# Substitutions in a minibinder against a Guillardia theta peptidylprolyl isomerase

The target was a peptidylprolyl isomerase from Guillardia theta.

Target sequence: MVVEDMKVGEGKTAESQDTVTMKYVGRLEDGTQFDASSRFKFTIDAGEVIKGWDRGVKGMKKGGKRKLTIPPKLGYGKRGSPPEIPPNSTLIFEVELLSIS

Starting binder: MKISDEELREAARRFAILSPFEDADPEAMFLYFRALRDGEPPPAREVRPEALEHFRRMLIEQGLADPGELQ

The predicted pose of the binder on its target:
Amino acid sequence: MVVEDMKVGEGKTAESQDTVTMKYVGRLEDGTQFDASSRFKFTIDAGEVIKGWDRGVKGMKKGGKRKLTIPPKLGYGKRGSPPEIPPNSTLIFEVELLSIS
Amino acid sequence: MKISDEELREAARRFAILSPFEDADPEAMFLYFRALRDGEPPPAREVRPEALEHFRRMLIEQGLADPGELQ
């Protein structure tokens, strides 16, 4: 998995079991957008999101932005998530940490 | 629970995209929880109980349902 800091935030660092509020856009490798949200809340390492998100959001600070390139093994593998995500898809997420609650 | 059909469909779609449950069909999830919202018998269908519980918790976490709602 590739993690690229686009902007480093300030203040608290997101850690395991923190509940975070995210803004994100998800794309396939070909640029096709399959999802976006201006506000999505989840708890890190609580089984709520794919493994690539748990790993990639950990260590972000408030106001930070990352590009996550998630291989199929840390996403949906050989199955995909039809109809939006084909089998063996690499997922590209641009994520922003809005808050840690 | 006062979630609209549109909000519930969007939540079900997002769950299928972001959650670790590889086979959580968004339509099945939507129909199940729409029935619960409306006080109707839910469809006897294909979504695993674990996925249903995680989706319920996601709805609460997003502020789309109150704790204890939706069984």

All structures and effects on binding described here were computed, and should be read as plausible estimates rather than measurements.

1. For the binder with asparagine in place of Ser19, glycine in place of Glu22 and isoleucine in place of Glu61, predicted affinity fell sharply. In the parent (the best design so far, here the starting one), Ser19 made a backbone hydrogen bond to target Tyr76, Glu22 lay against target Arg79, and Glu61 hydrogen-bonded to target Thr43. The variant could not be placed reliably, and no single substitution could be blamed.

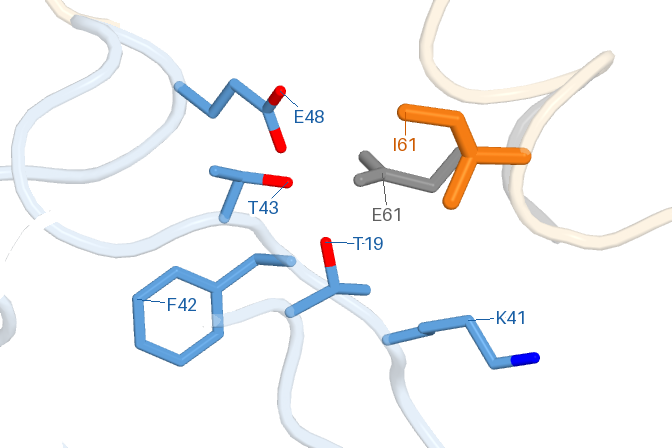
Isoleucine (orange) in place of Glu61 (gray), overlaid on the parent's pose, with target Lys41, Phe42, Thr43 and Glu48 in blue. Here and below, any dashes link polar atoms that lie close in one sampled model; only those that persist from model to model count as bonds in the text.

2. With serine in place of Asp23, predicted binding held about steady. This binder loop position lost its salt bridge to target Arg79 and made no lasting contact in exchange. The ion pair was apparently dispensable, and the parent was retained.

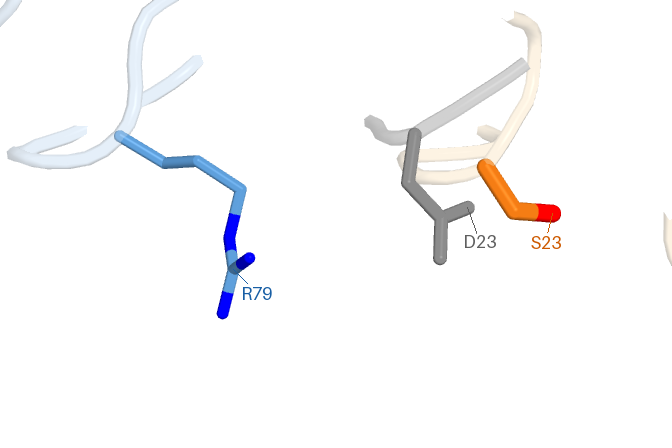
Serine in place of Asp23, with target Arg79.

3. Aspartate in place of Ala16 was predicted to impair binding severely. The alanine, in the binder's first helix, had hydrogen-bonded through its backbone to target Tyr76 and Ser81, whereas the variant had no dependable pose. A backbone held so close to the target may have left little room for a larger, charged side chain.

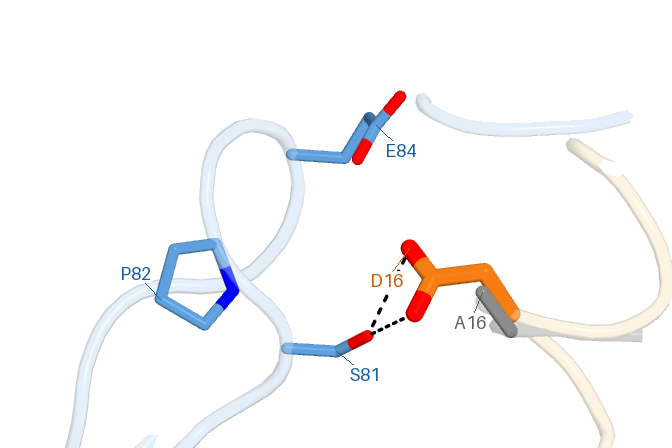
Aspartate in place of Ala16, with target Ser81, Pro82 and Glu84.

4. For the variant with lysine in place of Glu61, computed affinity improved. The glutamate, in the binder's third helix, had sat near the like charge of target Glu48. Lysine formed a salt bridge there while preserving the packing against target Lys41 and Phe42 and the hydrogen bond to Thr43. Turning repulsion into attraction probably explained the gain, although binder Asp23 lost its salt bridge. This variant became the parent.

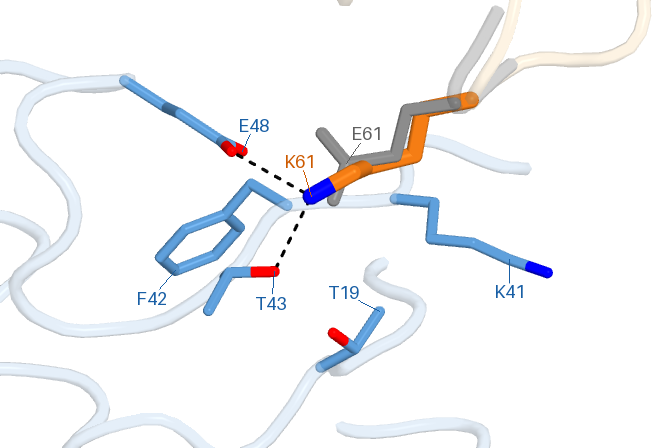
Lysine in place of Glu61, with target Lys41, Phe42, Thr43 and Glu48.

5. With asparagine in place of Arg14, modelled binding changed little. This first-helix position still hydrogen-bonded to target Tyr24 and the Ala36 backbone and still touched Phe40, while its salt bridge to target Asp35 became a hydrogen bond. A neutral polar group seemed sufficient, but the parent kept its arginine.

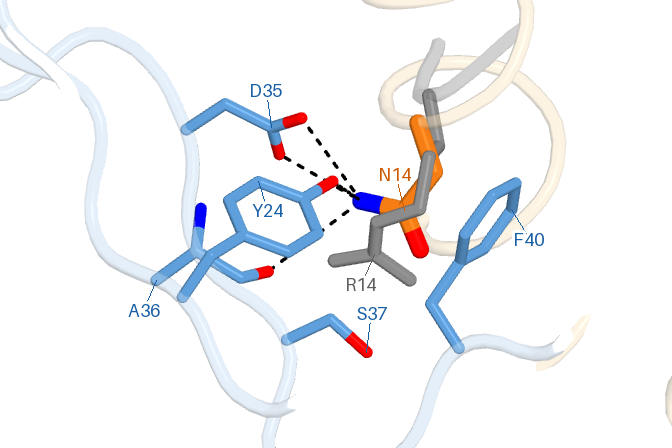
Asparagine in place of Arg14, with target Tyr24, Asp35, Ala36 and Phe40.

6. Threonine in place of Ala16, leucine in place of Ile17 and isoleucine in place of Pro20 together were predicted to impair binding. Thr16 lost the alanine's backbone hydrogen bonds, and Leu17 exchanged target Phe34 and Glu84 for Ile85. Ile20 touched only target Gly47, where proline had also reached Glu48 and Val49. New packing elsewhere apparently failed to compensate, and the set was dropped.

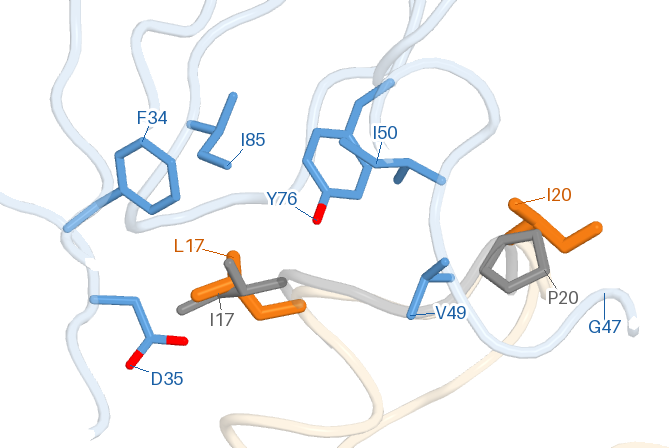
Leucine in place of Ile17 and isoleucine in place of Pro20, with target Phe34, Asp35, Gly47 and Ile85.

7. For the variant with phenylalanine in place of Leu18, arginine in place of Ser19 and leucine in place of Lys61, predicted affinity declined. Leu18 had occupied an aromatic pocket formed by target Tyr24, Phe40, Trp53 and Phe93. Phenylalanine reached target Val49 but no longer Phe93, and binder positions 16, 18 and 19 all lost their backbone bonds to target Tyr76. Leu61 also gave up the lysine's salt bridge and hydrogen bond, so several causes were possible.

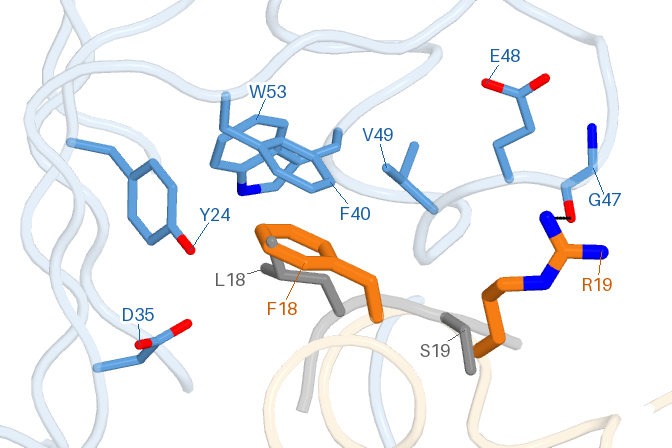
Phenylalanine in place of Leu18 and arginine in place of Ser19, with target Tyr24, Phe40, Gly47, Glu48 and Trp53.

8. With glycine in place of Ser19, predicted binding weakened. The backbone bond to target Tyr76 survived, binder Pro20 lost contact with target Val49, and binder Asp23 regained its salt bridge. These small shifts did not clearly explain the decline; serine may have helped the loop hold its shape.

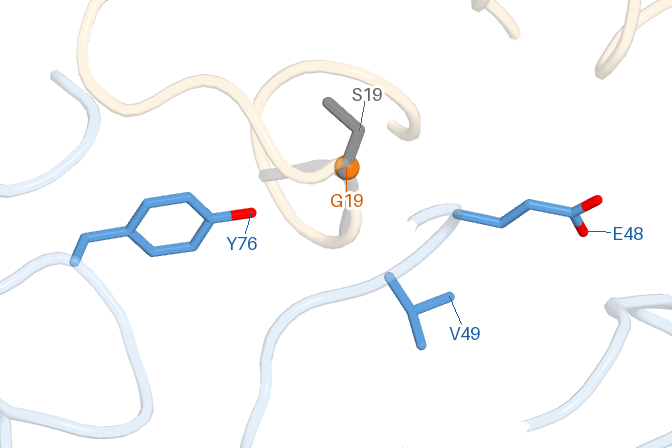
Glycine in place of Ser19, with target Glu48, Val49 and Tyr76.

9. Tryptophan in place of Leu18, with lysine in place of Pro20, was expected to impair binding greatly. The indole contacted the aromatic pocket and hydrogen-bonded to target Tyr24, but leucine's backbone bonds to target Ile50 and Tyr76 disappeared. Binder Ala16 and Ser19 also released target Tyr76, and Lys20 found no stable partner. As in round 7, a large ring may have displaced the backbone, though neither round tested it alone.

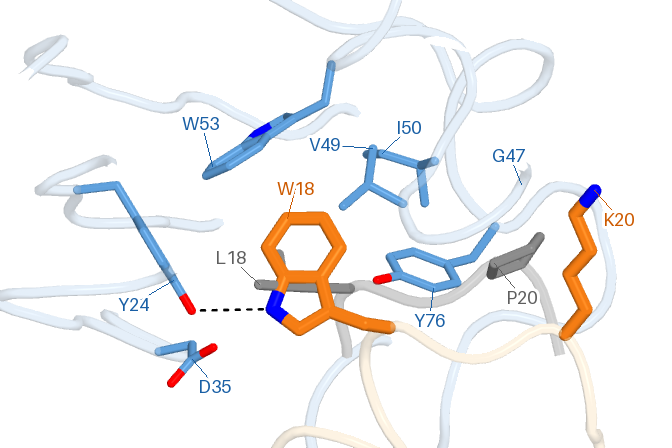
Tryptophan in place of Leu18 and lysine in place of Pro20, with target Tyr24, Ile50, Trp53 and Tyr76.

10. For the variant with asparagine in place of Ala16, serine in place of Ile17 and histidine in place of Gln62, computed affinity dropped steeply. No credible pose emerged. The set enlarged position 16, removed the isoleucine that lay against target Phe34, and replaced a glutamine bonded to the backbone of target Lys41. Any of these could have contributed.

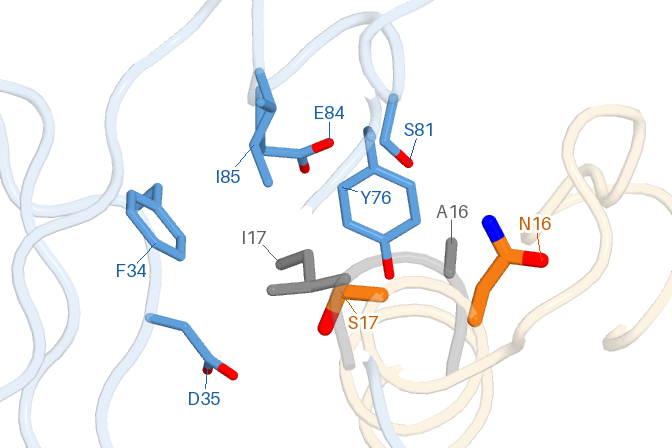
Serine in place of Ile17 and asparagine in place of Ala16, overlaid on the parent's pose, with target Phe34, Tyr76, Ser81 and Glu84.

11. With valine in place of Ile17 and glycine in place of Pro20, predicted binding improved greatly. Valine preserved the isoleucine's contacts and added target Ile85. Glycine surrendered the proline's packing but made a new backbone hydrogen bond to target Tyr76. Binder Arg13 lost its bonds to target Phe34 and Asp35, while binder Asp23 again paired with target Arg79. Smaller side chains may have let the segment settle more closely, although the two contributions could not be separated. This variant became the parent.

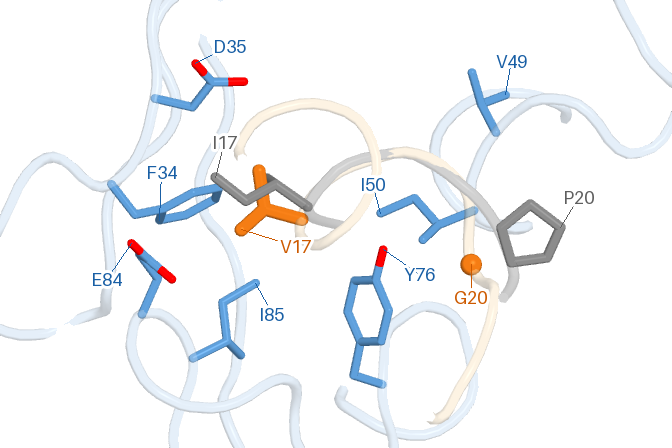
Valine in place of Ile17 and glycine in place of Pro20, with target Phe34, Val49, Tyr76 and Ile85.

12. Isoleucine in place of Arg13, asparagine in place of Arg14 and histidine in place of Glu22 together made little predicted difference to binding. Ile13 traded a salt bridge with target Glu84 for packing against it and Asp35, and Asn14 lost the arginine's salt bridge and its bond to target Ala36. His22 gave up an ion pair with target Arg79 but hydrogen-bonded to the backbone of Tyr76 and Gly80. Gains and losses may have cancelled, and the parent stood.

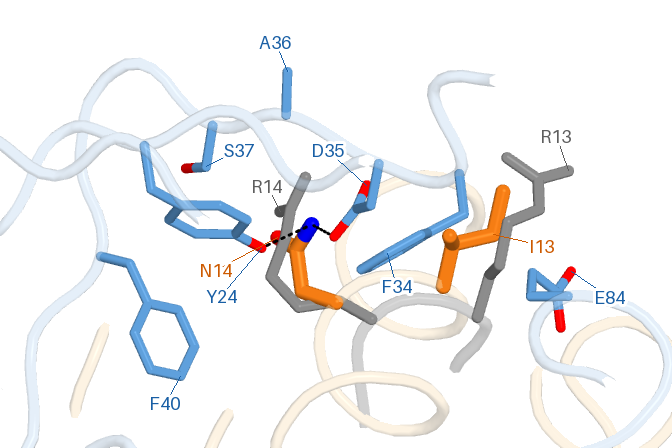
Asparagine in place of Arg14 and isoleucine in place of Arg13, with target Tyr24, Asp35, Ala36 and Glu84.

13. For the variant with isoleucine in place of Arg13, histidine in place of Glu22 and leucine in place of Ala51, predicted affinity rose. Ile13 rested against target Glu84. His22 again bonded to the target backbone, lay against Tyr76 and Arg79, and now hydrogen-bonded to Arg79 too. Leu51, like the alanine, made no lasting target contact. The advantage over round 12 could have come from retaining Arg14, from an indirect effect of Leu51, or from both. All three substitutions passed into the new parent.

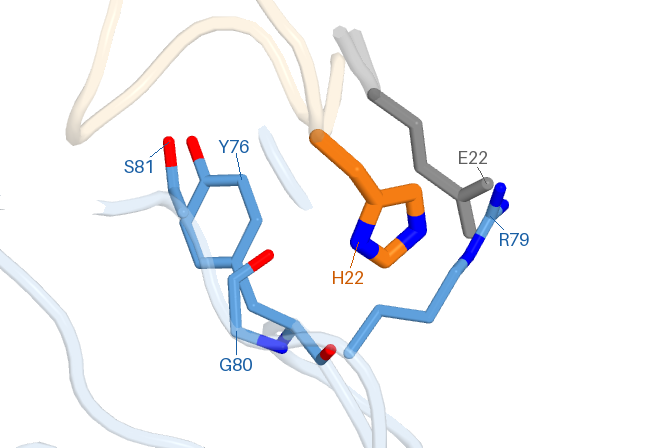
Histidine in place of Glu22, with target Tyr76, Arg79 and Gly80.

14. With tryptophan in place of Phe15 and leucine in place of Phe21, modelled binding weakened sharply. Old and new side chains only grazed the target, yet binder His22 lost its hold on target Tyr76 and Gly80. The phenylalanines may have supported the binder's own loop.

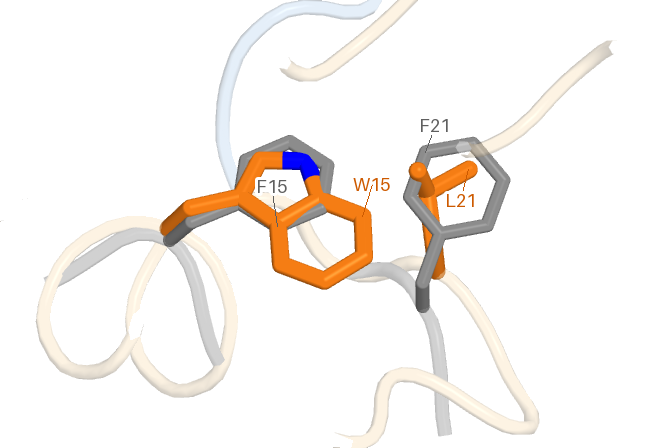
Leucine in place of Phe21 and tryptophan in place of Phe15, with no target residue near enough to be drawn.

15. Valine in place of Ile13, tyrosine in place of Phe21 and tryptophan in place of Pro26 were jointly predicted to impair binding. Val13 still touched target Glu84, and Tyr21 remained peripheral. Trp26, in the second helix, exchanged packing against target Pro83 for a hydrogen bond to Glu84. Binder Val17 lost its backbone bond to target Tyr76, perhaps the more costly change.

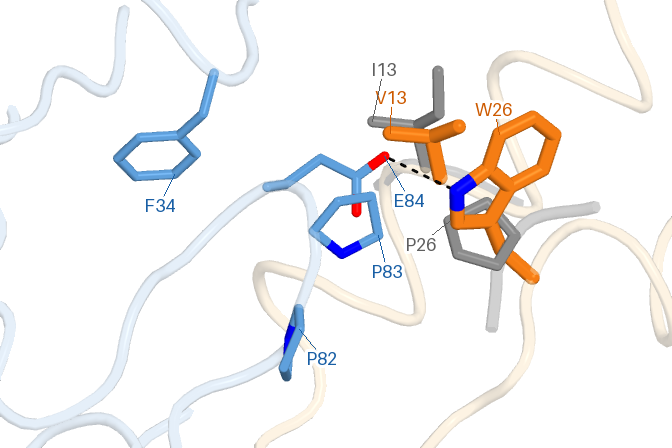
Tryptophan in place of Pro26 and valine in place of Ile13, with target Pro83 and Glu84.

16. For the variant with lysine in place of Phe15, predicted affinity fell steeply. It had no reliable pose, although the phenylalanine had only brushed target Tyr76. Direct contacts could not account for this; as in round 14, a structural role within the binder seemed plausible.

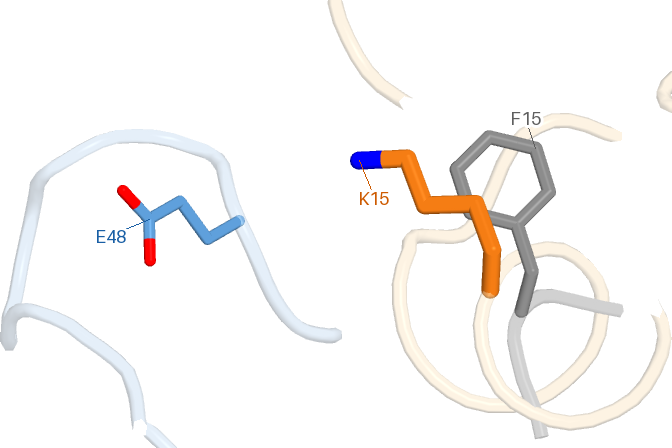
Lysine in place of Phe15, with target Glu48.

17. With leucine in place of Ala16 and phenylalanine in place of Val17, computed binding weakened greatly. Leu16 made no persistent contact, and Phe17 reached target Ser81 but lost Phe34 and Glu84. Binder positions 16, 19 and 20 all lost their backbone bonds to target Tyr76, suggesting that the added bulk held the segment away.

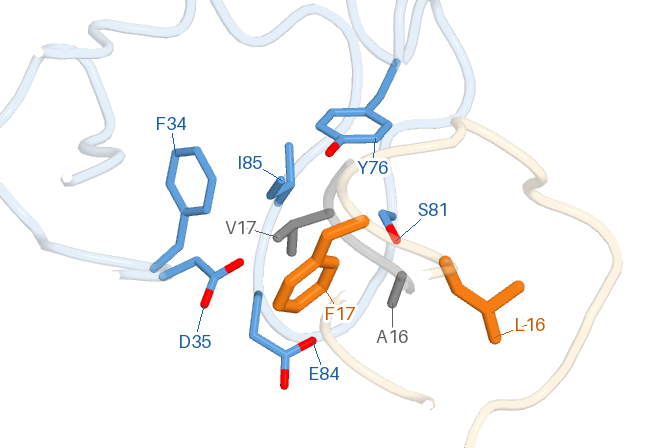
Leucine in place of Ala16 and phenylalanine in place of Val17, with target Phe34, Tyr76, Ser81 and Glu84.

The best design was that of round 13, which carried Ile13, Val17, Gly20, His22, Leu51 and Lys61. It had a confidently modelled interface and was predicted to bind far better than the starting binder.

Final binder: MKISDEELREAAIRFAVLSGFHDADPEAMFLYFRALRDGEPPPAREVRPELLEHFRRMLIKQGLADPGELQ

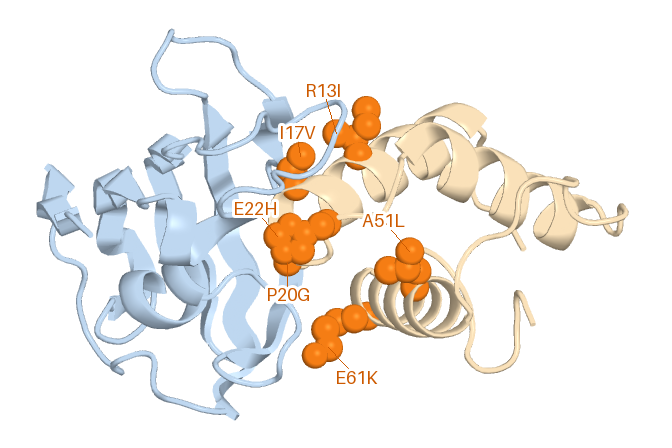
The final complex, with the target pale blue, the binder pale orange and the side chains that differ from the start as orange spheres.

The predictions favored a binder whose backbone at positions 16 to 20 could hydrogen-bond to target Tyr76. That meant alanine at 16, a compact hydrophobic valine at 17, leucine in the aromatic pocket at 18, serine at 19 and glycine at 20, the valine and glycine having been tested only together. Around this core, they favored a positive charge at 61 opposite target Glu48 and a hydrogen-bonding side chain at 14 for target Tyr24 and Asp35. Histidine at 22 and isoleucine at 13 were favored only in combination with Arg14 and Leu51, while the salt bridge from position 23 appeared optional.

The predictions argued against enlarging position 16, placing aromatic rings at 17 or 18, and replacing Phe15 or Phe21 despite their slight target contact, although much of this evidence came from combined substitutions. New side-chain contacts generally did not make up for lost backbone hydrogen bonds to target Tyr76.